# Design review: a minibinder for a Halobacterial output domain-containing protein

The target was a Halobacterial output domain-containing protein from Sphingomonadales.

Target sequence, possibly a single domain: MALEAEDIARIDALSRALKDSVEPASVAYALQRLVPDLTLRHCDASDVLEEPFRAVGGCDLHLLDTSGHCIRVTEDPAEATGILLAAKVPA

Starting binder sequence: QSLEEMEAIVLEVLDVLEYLYKNYKKRAEENGDEASKRKARRIEKYLKKFYAMYEGIKELPQQ

Predicted complex (target, then binder):
Amino acid sequence: MALEAEDIARIDALSRALKDSVEPASVAYALQRLVPDLTLRHCDASDVLEEPFRAVGGCDLHLLDTSGHCIRVTEDPAEATGILLAAKVPA
Amino acid sequence: QSLEEMEAIVLEVLDVLEYLYKNYKKRAEENGDEASKRKARRIEKYLKKFYAMYEGIKELPQQ
């Protein structure tokens, strides 16, 4: 079990608090503090076609399954071993 | 208990938000950065609401 209900509650609370845009580094810090067991990776939001799991601070969060041959985006918290933080590029 | 678990999650999130608030406030003061000033104000607004809600929970009757 990679992402548990308490982890989701932490992410949801963070999402409510950071409804407005903040820097991706601030979101990354918060996630590393709140869900330290998951591997955090970064990309531009334009690089990801899937619908995000959550939105935090103007960033899209996707869940990653790193257990298989290739890293893949998953929508299932039970498969999640990482988080992909997809930042939007400022105009 | 369930309530105690929620309190722990709340305190963890508050601690993170206080750190971010201080960083954006410091940046705004040092650089005159209006964007950082807005971010700090928005985080502060949430912290005050969350703190008020948390203090209300602590004031519930302990019978």

All structures and outcomes described here were computed predictions, and none was measured in an experiment.

## 1. Y24N and Y46L

The Y24N/Y46L mutant's predicted affinity was lower than the starting binder's. It could not be placed reliably on the target. Binder Y24 had touched target V22 and hydrogen-bonded to target S26 and the E23 backbone, while binder Y46 lay against target R16 and A17. Asparagine may have been too short to make those bonds, though either replacement could have caused the loss.

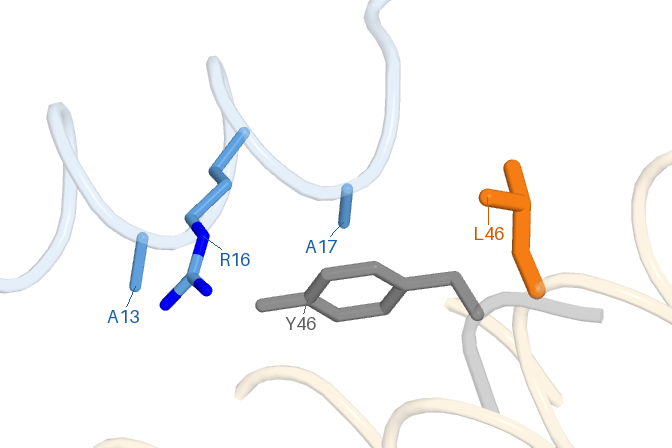
Y46L near target A13, R16 and A17, with the old side chain in gray, the new one in orange and target residues in blue. Dashes in these pictures mark polar contacts in a single prediction; only those that persist from model to model count as bonds in the text.

## 2. V16I

For the V16I mutant, the interface was predicted to bind better. Both valine and isoleucine sat against target Y29, A30, R33 and L34, so the added carbon probably filled this largely nonpolar patch more completely. Elsewhere, binder E12, Y46 and F50 gained contacts with target L34, K19 and R16, respectively, while binder R42 lost its salt bridge to target D20. This mutant became the parent sequence.

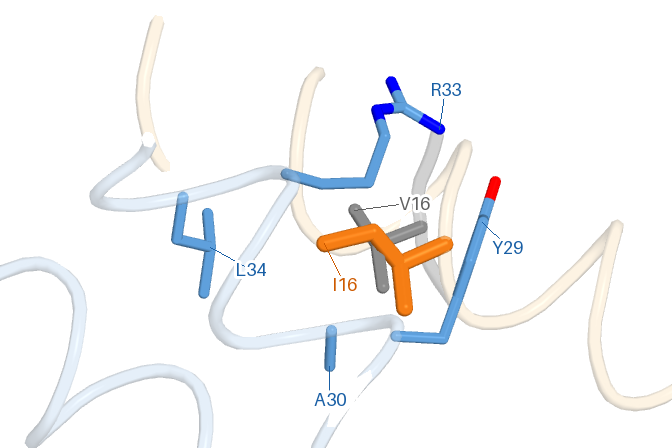
V16I beside target Y29, A30, R33 and L34.

## 3. I16G and L17V

The model indicated that I16G with L17V greatly weakened the interface, leaving no dependable binding arrangement. Glycine removed the side chain that had covered the patch around target A30, and valine shortened the one touching target A17. Lost nonpolar packing was a likely cause, and glycine may also have loosened the binder's first helix. The parent sequence was kept.

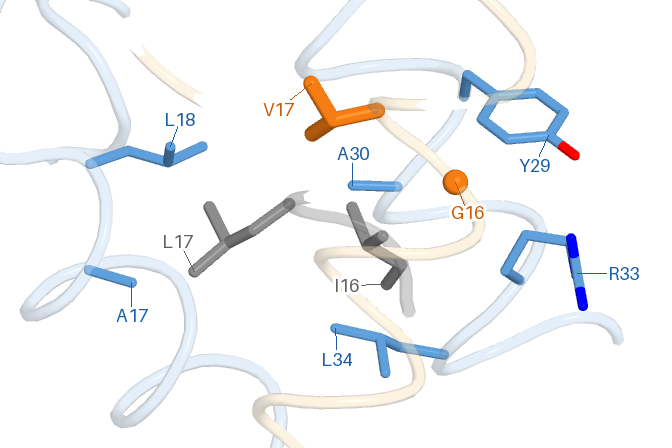
I16G and L17V with target A17, L18, Y29, A30, R33 and L34.

## 4. I9Q and R27G

The call for I9Q with R27G was that predicted binding fell sharply, and the pair was dropped. The mutant's position on the target was uncertain. In the parent sequence, I9 had rested against target A9 and R10, and binder R27 had formed a salt bridge with target E23. Making the first site polar, removing the charge at the second, or both could have explained the fall.

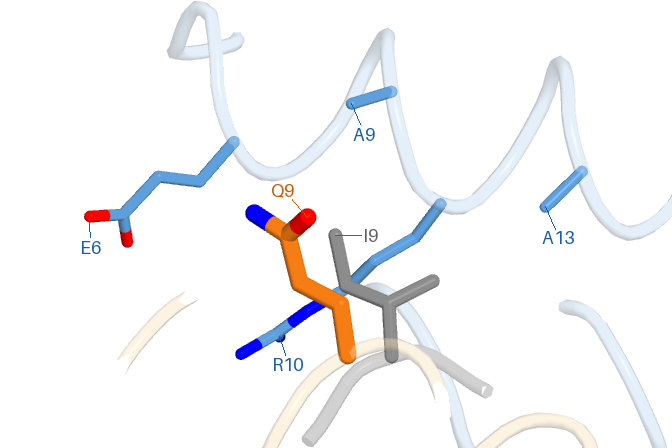
I9Q near target E6, A9, R10 and A13.

## 5. V13I and L20F

Owing to V13I and L20F, the modelled complex weakened, and neither was retained. Both larger side chains kept their old partners, with binder I13 also reaching target L14 and binder F20 reaching target Y29. However, binder I16 lost target Y29, and binder Y24 lost its hydrogen bond to target S26. The added bulk may have pushed these neighbors out of position.

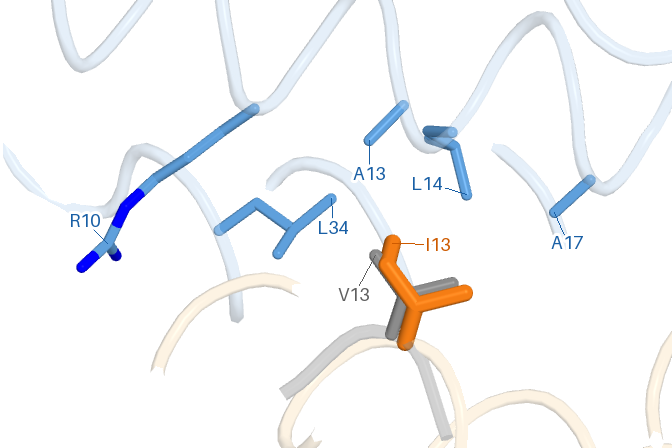
V13I among target R10, A13, L14, A17 and L34.

## 6. Y19H and Y46F

In summary, Y19H with Y46F moved predicted binding upward. Binder H19 stayed against target Y29, as tyrosine had. On the second helix, binder F46 kept target A17 but no longer reached target K19. Binder Y24 gained contact with target V22, while binder F50 left target R16 and A17. These mixed changes did not clearly explain the gain. Both replacements entered the parent sequence.

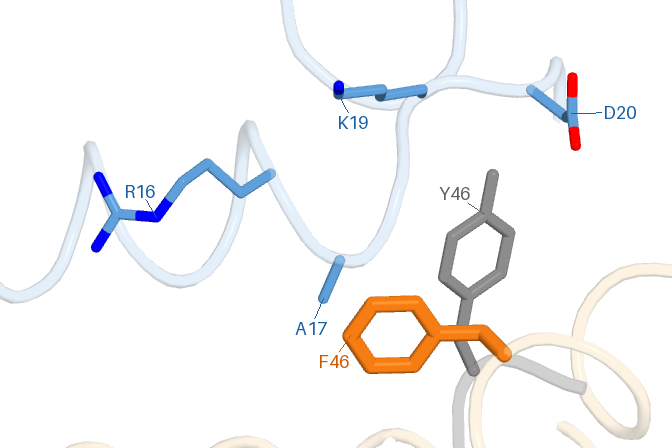
Y46F beside target R16, A17, K19 and D20.

## 7. E12Q and R42L

The E12Q/R42L mutant's computed affinity was lower than that of the parent sequence, which stayed in place. The salt bridge from binder E12 to target R10 became a hydrogen bond with glutamine, while contact with target L34 persisted. Binder L42 touched target D20 as arginine had. Each replacement removed a charge beside an opposite one on the target, so reduced attraction was plausible at either site.

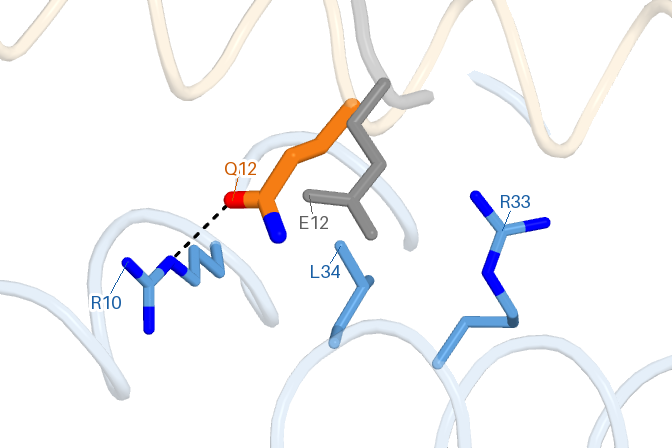
E12Q with target R10, R33 and L34.

## 8. V13Y and K39H

For the V13Y/K39H mutant, the interface was expected to bind far worse, and no trustworthy complex emerged. Binder V13 had fitted against target A13 and L34, where a tyrosine ring was probably too large. Histidine may also have disturbed the contact between binder K39 and target V22. Neither replacement went forward.

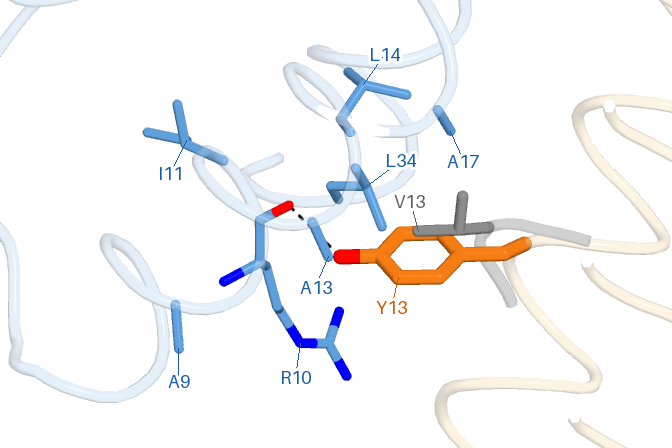
V13Y amid target residues including A13, L14, A17 and L34.

## 9. V13I and H19F

According to the model, V13I with H19F weakened the interface, so the parent sequence stood. Binder I13 again added target L14 to its contacts with target A13 and L34, and binder F19 met target Y29 as histidine had. The contacts did not explain the decline. Every mutant enlarging V13 had fared worse, suggesting limited room, although each carried a second replacement.

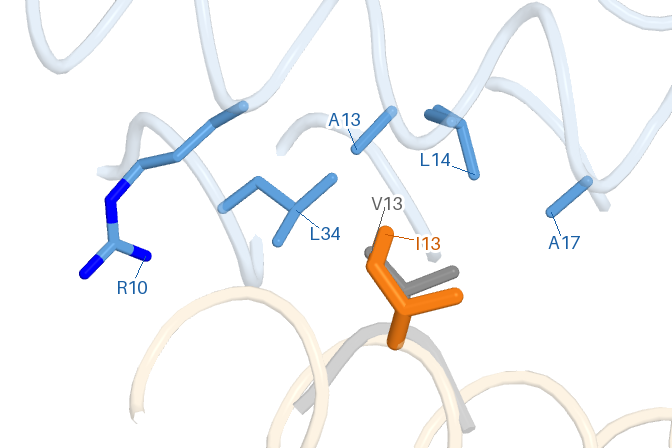
V13I next to target R10, A13, L14, A17 and L34.

## 10. L20H and R42E

For L20H with R42E, the call was a steep drop in predicted binding. The mutant had no reliable placement and was set aside. Histidine introduced a polar ring where binder L20 had nestled against target L18 and S26. Glutamate put a negative charge where binder R42 had touched the acidic target D20. Poorer packing and repulsion were both reasonable explanations.

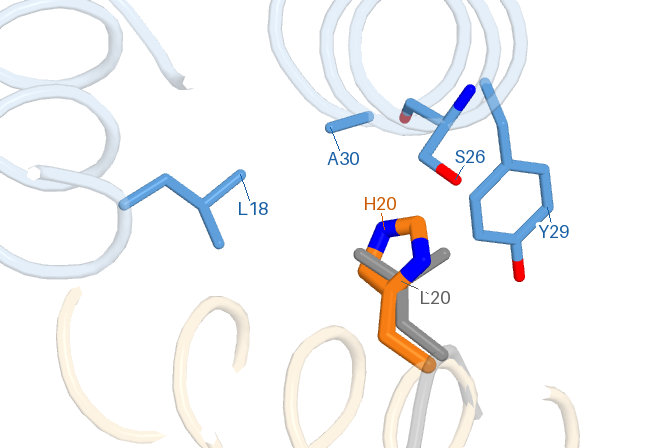
L20H laid onto the parent sequence's pose, with target L18, S26, Y29 and A30.

## 11. R27H and F46I

With R27H and F46I, the predicted complex weakened greatly, and both were discarded. Binder H27 lost arginine's salt bridge to target E23 and found no lasting partner, while binder I46 still touched target A17. Binder K39 formed a bridge to target E23, but it and binder Y24 both lost target V22. The missing arginine was a plausible cause, though isoleucine may also have fitted poorly.

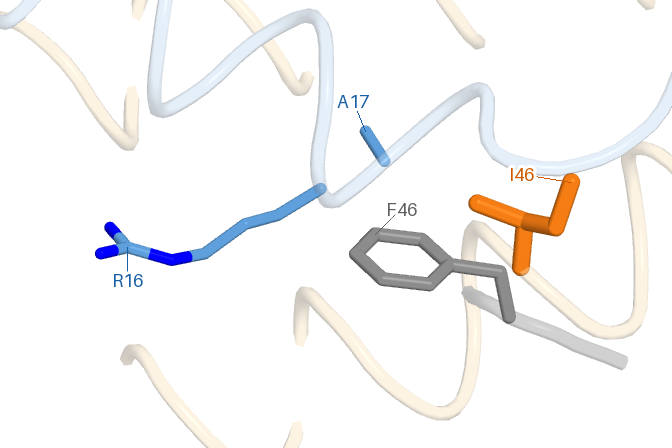
F46I beside target R16 and A17.

## 12. E12K and L20F

For E12K with L20F, the direction of computed binding was steeply downward. Binder K12 placed a positive charge near target R10, where glutamate had made a salt bridge. Binder F20 kept target L18 and S26, but binder Y24 traded its hydrogen bonds to target S26 and the E23 backbone for a different bond to that glutamate. The bond to target S26 had also vanished in mutant 5, hinting that phenylalanine crowded this region. The parent sequence was unchanged.

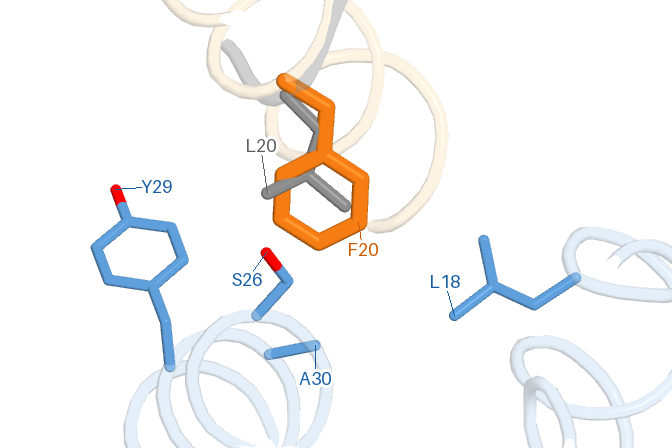
L20F with target L18, S26, Y29 and A30.

## 13. H19P and L20N

The H19P/L20N mutant's expected affinity was far below that of the parent sequence, and it was not kept. Its binding geometry was unresolved. Binder H19 had met target Y29, and binder L20 had met target L18 and S26. Proline, which lacks a backbone hydrogen-bond donor, could have distorted the first helix, while polar asparagine was probably a poor substitute for leucine.

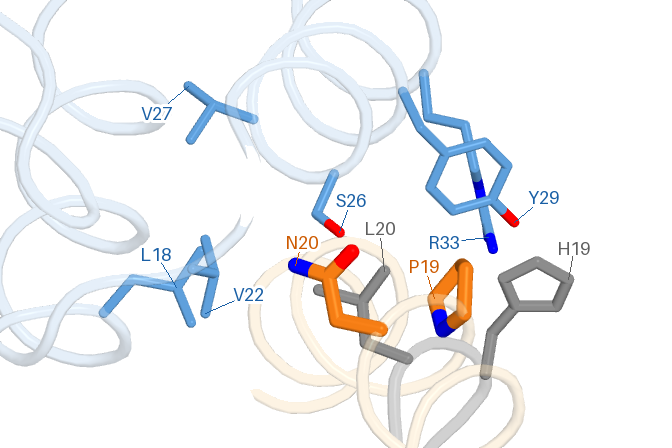
H19P and L20N laid onto the parent sequence's pose, near target residues including L18, S26 and Y29.

## 14. E5K and R27M

For the E5K/R27M mutant, the modelled interface bound far worse, and the parent sequence remained. Binder E5 had sat near the like-charged target E6, and binder R27 had paired with target E23, but neither new side chain held a stable contact. Binder Y24 also lost target V22 and its bond to the target E23 backbone. As in mutants 4 and 11, a large decline accompanied removal of binder R27, suggesting that its salt bridge helped secure this target loop.

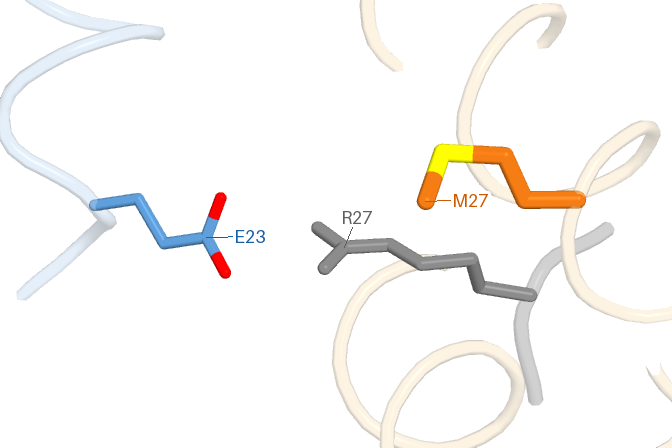
R27M near target E23.

## 15. K39R and K49E

The model indicated that K39R with K49E strengthened the interface. Binder R39 preserved lysine's contact with target V22 and added a salt bridge to target E23, while binder V13 gained target L14. The new bridge offered the most direct explanation. Binder position 49 had no consistent partner before or after, but its charge reversal could have acted at a distance. Both replacements joined the parent sequence.

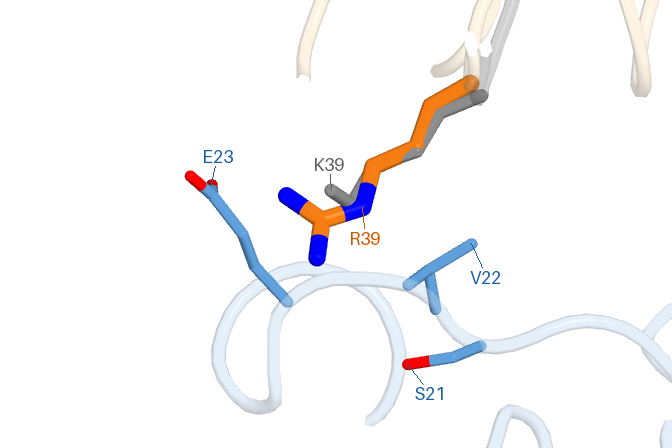
K39R beside target S21, V22 and E23.

## 16. F46R

The call for F46R was that predicted binding stayed about flat. Binder R46 gave up phenylalanine's contact with target A17 and formed a salt bridge with target D20, close to the positive target K19. Binder F50 regained target R16 and A17, while binder V13 lost target A13 and L14. Gains and costs may have roughly cancelled, and the parent sequence kept F46.

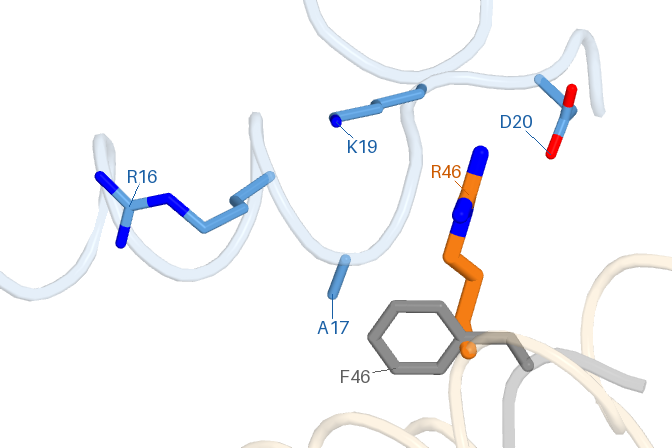
F46R with target R16, A17, K19 and D20.

## 17. R42N and F46R

Owing to R42N and F46R together, the predicted complex strengthened, and both were kept. Binder N42 touched target D20 as arginine had. Binder R46 again bridged to target D20 near the like-charged K19, but now also lay against target A17 and K19. Since F46R alone had made little difference, R42N appeared to help in this setting, perhaps by relieving crowding or repulsion between arginines a helical turn apart.

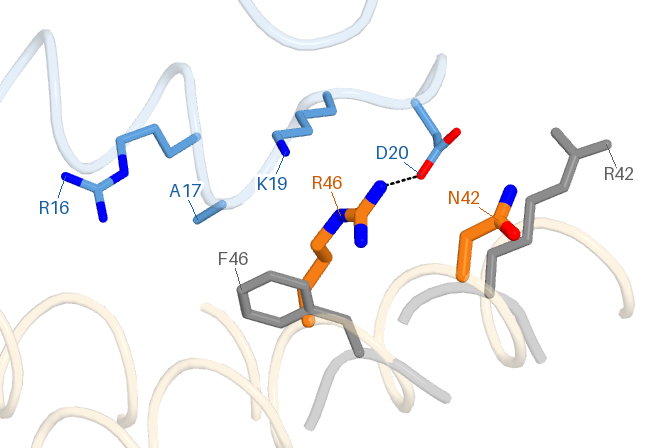
R42N and F46R beside target R16, A17, K19 and D20.

## The final design and the target's preferences

Mutant 17 was the best design overall and was predicted to bind far better than the start, with a confidently modelled interface. Relative to the starting binder, it carried V16I, Y19H, K39R, R42N, Y46R and K49E.

Final binder sequence: QSLEEMEAIVLEVLDILEHLYKNYKKRAEENGDEASKRRARNIEKRLKEFYAMYEGIKELPQQ

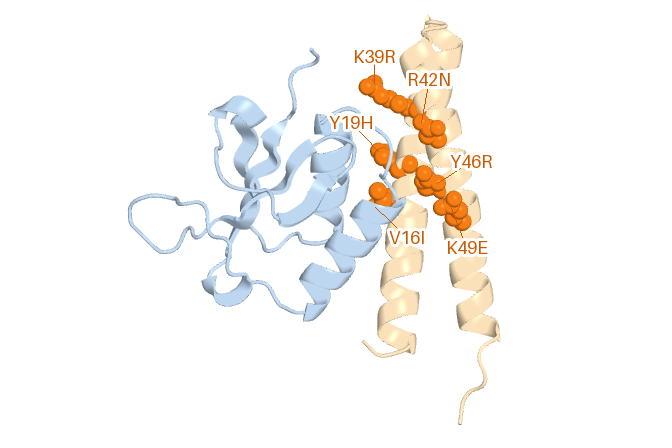
The final complex, with the target in pale blue, the binder in pale orange and side chains that differ from the start as orange spheres.

The predictions favored a closely fitted nonpolar face on the binder's first helix. Isoleucine at position 16, against target Y29, A30, R33 and L34, had the clearest support because it helped on its own. Paired replacements gave less direct support for binder I9, V13, L17 and L20, and for binder H19 against target Y29.

Around that face, they favored polar side chains matched to the target loop: binder Y24 hydrogen-bonding to target E23 and nearby S26, and binder R27 and R39 pairing with target E23. Binder R46 paired with target D20 and did better alongside neutral N42. Binder E12 was also preferred, although its bridge to target R10 was absent from the final complex. Binder D15 bridged to target R33 and binder F50 covered target R16 and A17, but neither was varied.

With the caution that these replacements came in pairs, the predictions argued against extra bulk at binder positions 13 and 20, polar residues at 9 and 20, glycine or proline within the first helix, a positive charge facing target R10, a negative charge facing target D20, and loss of binder R27.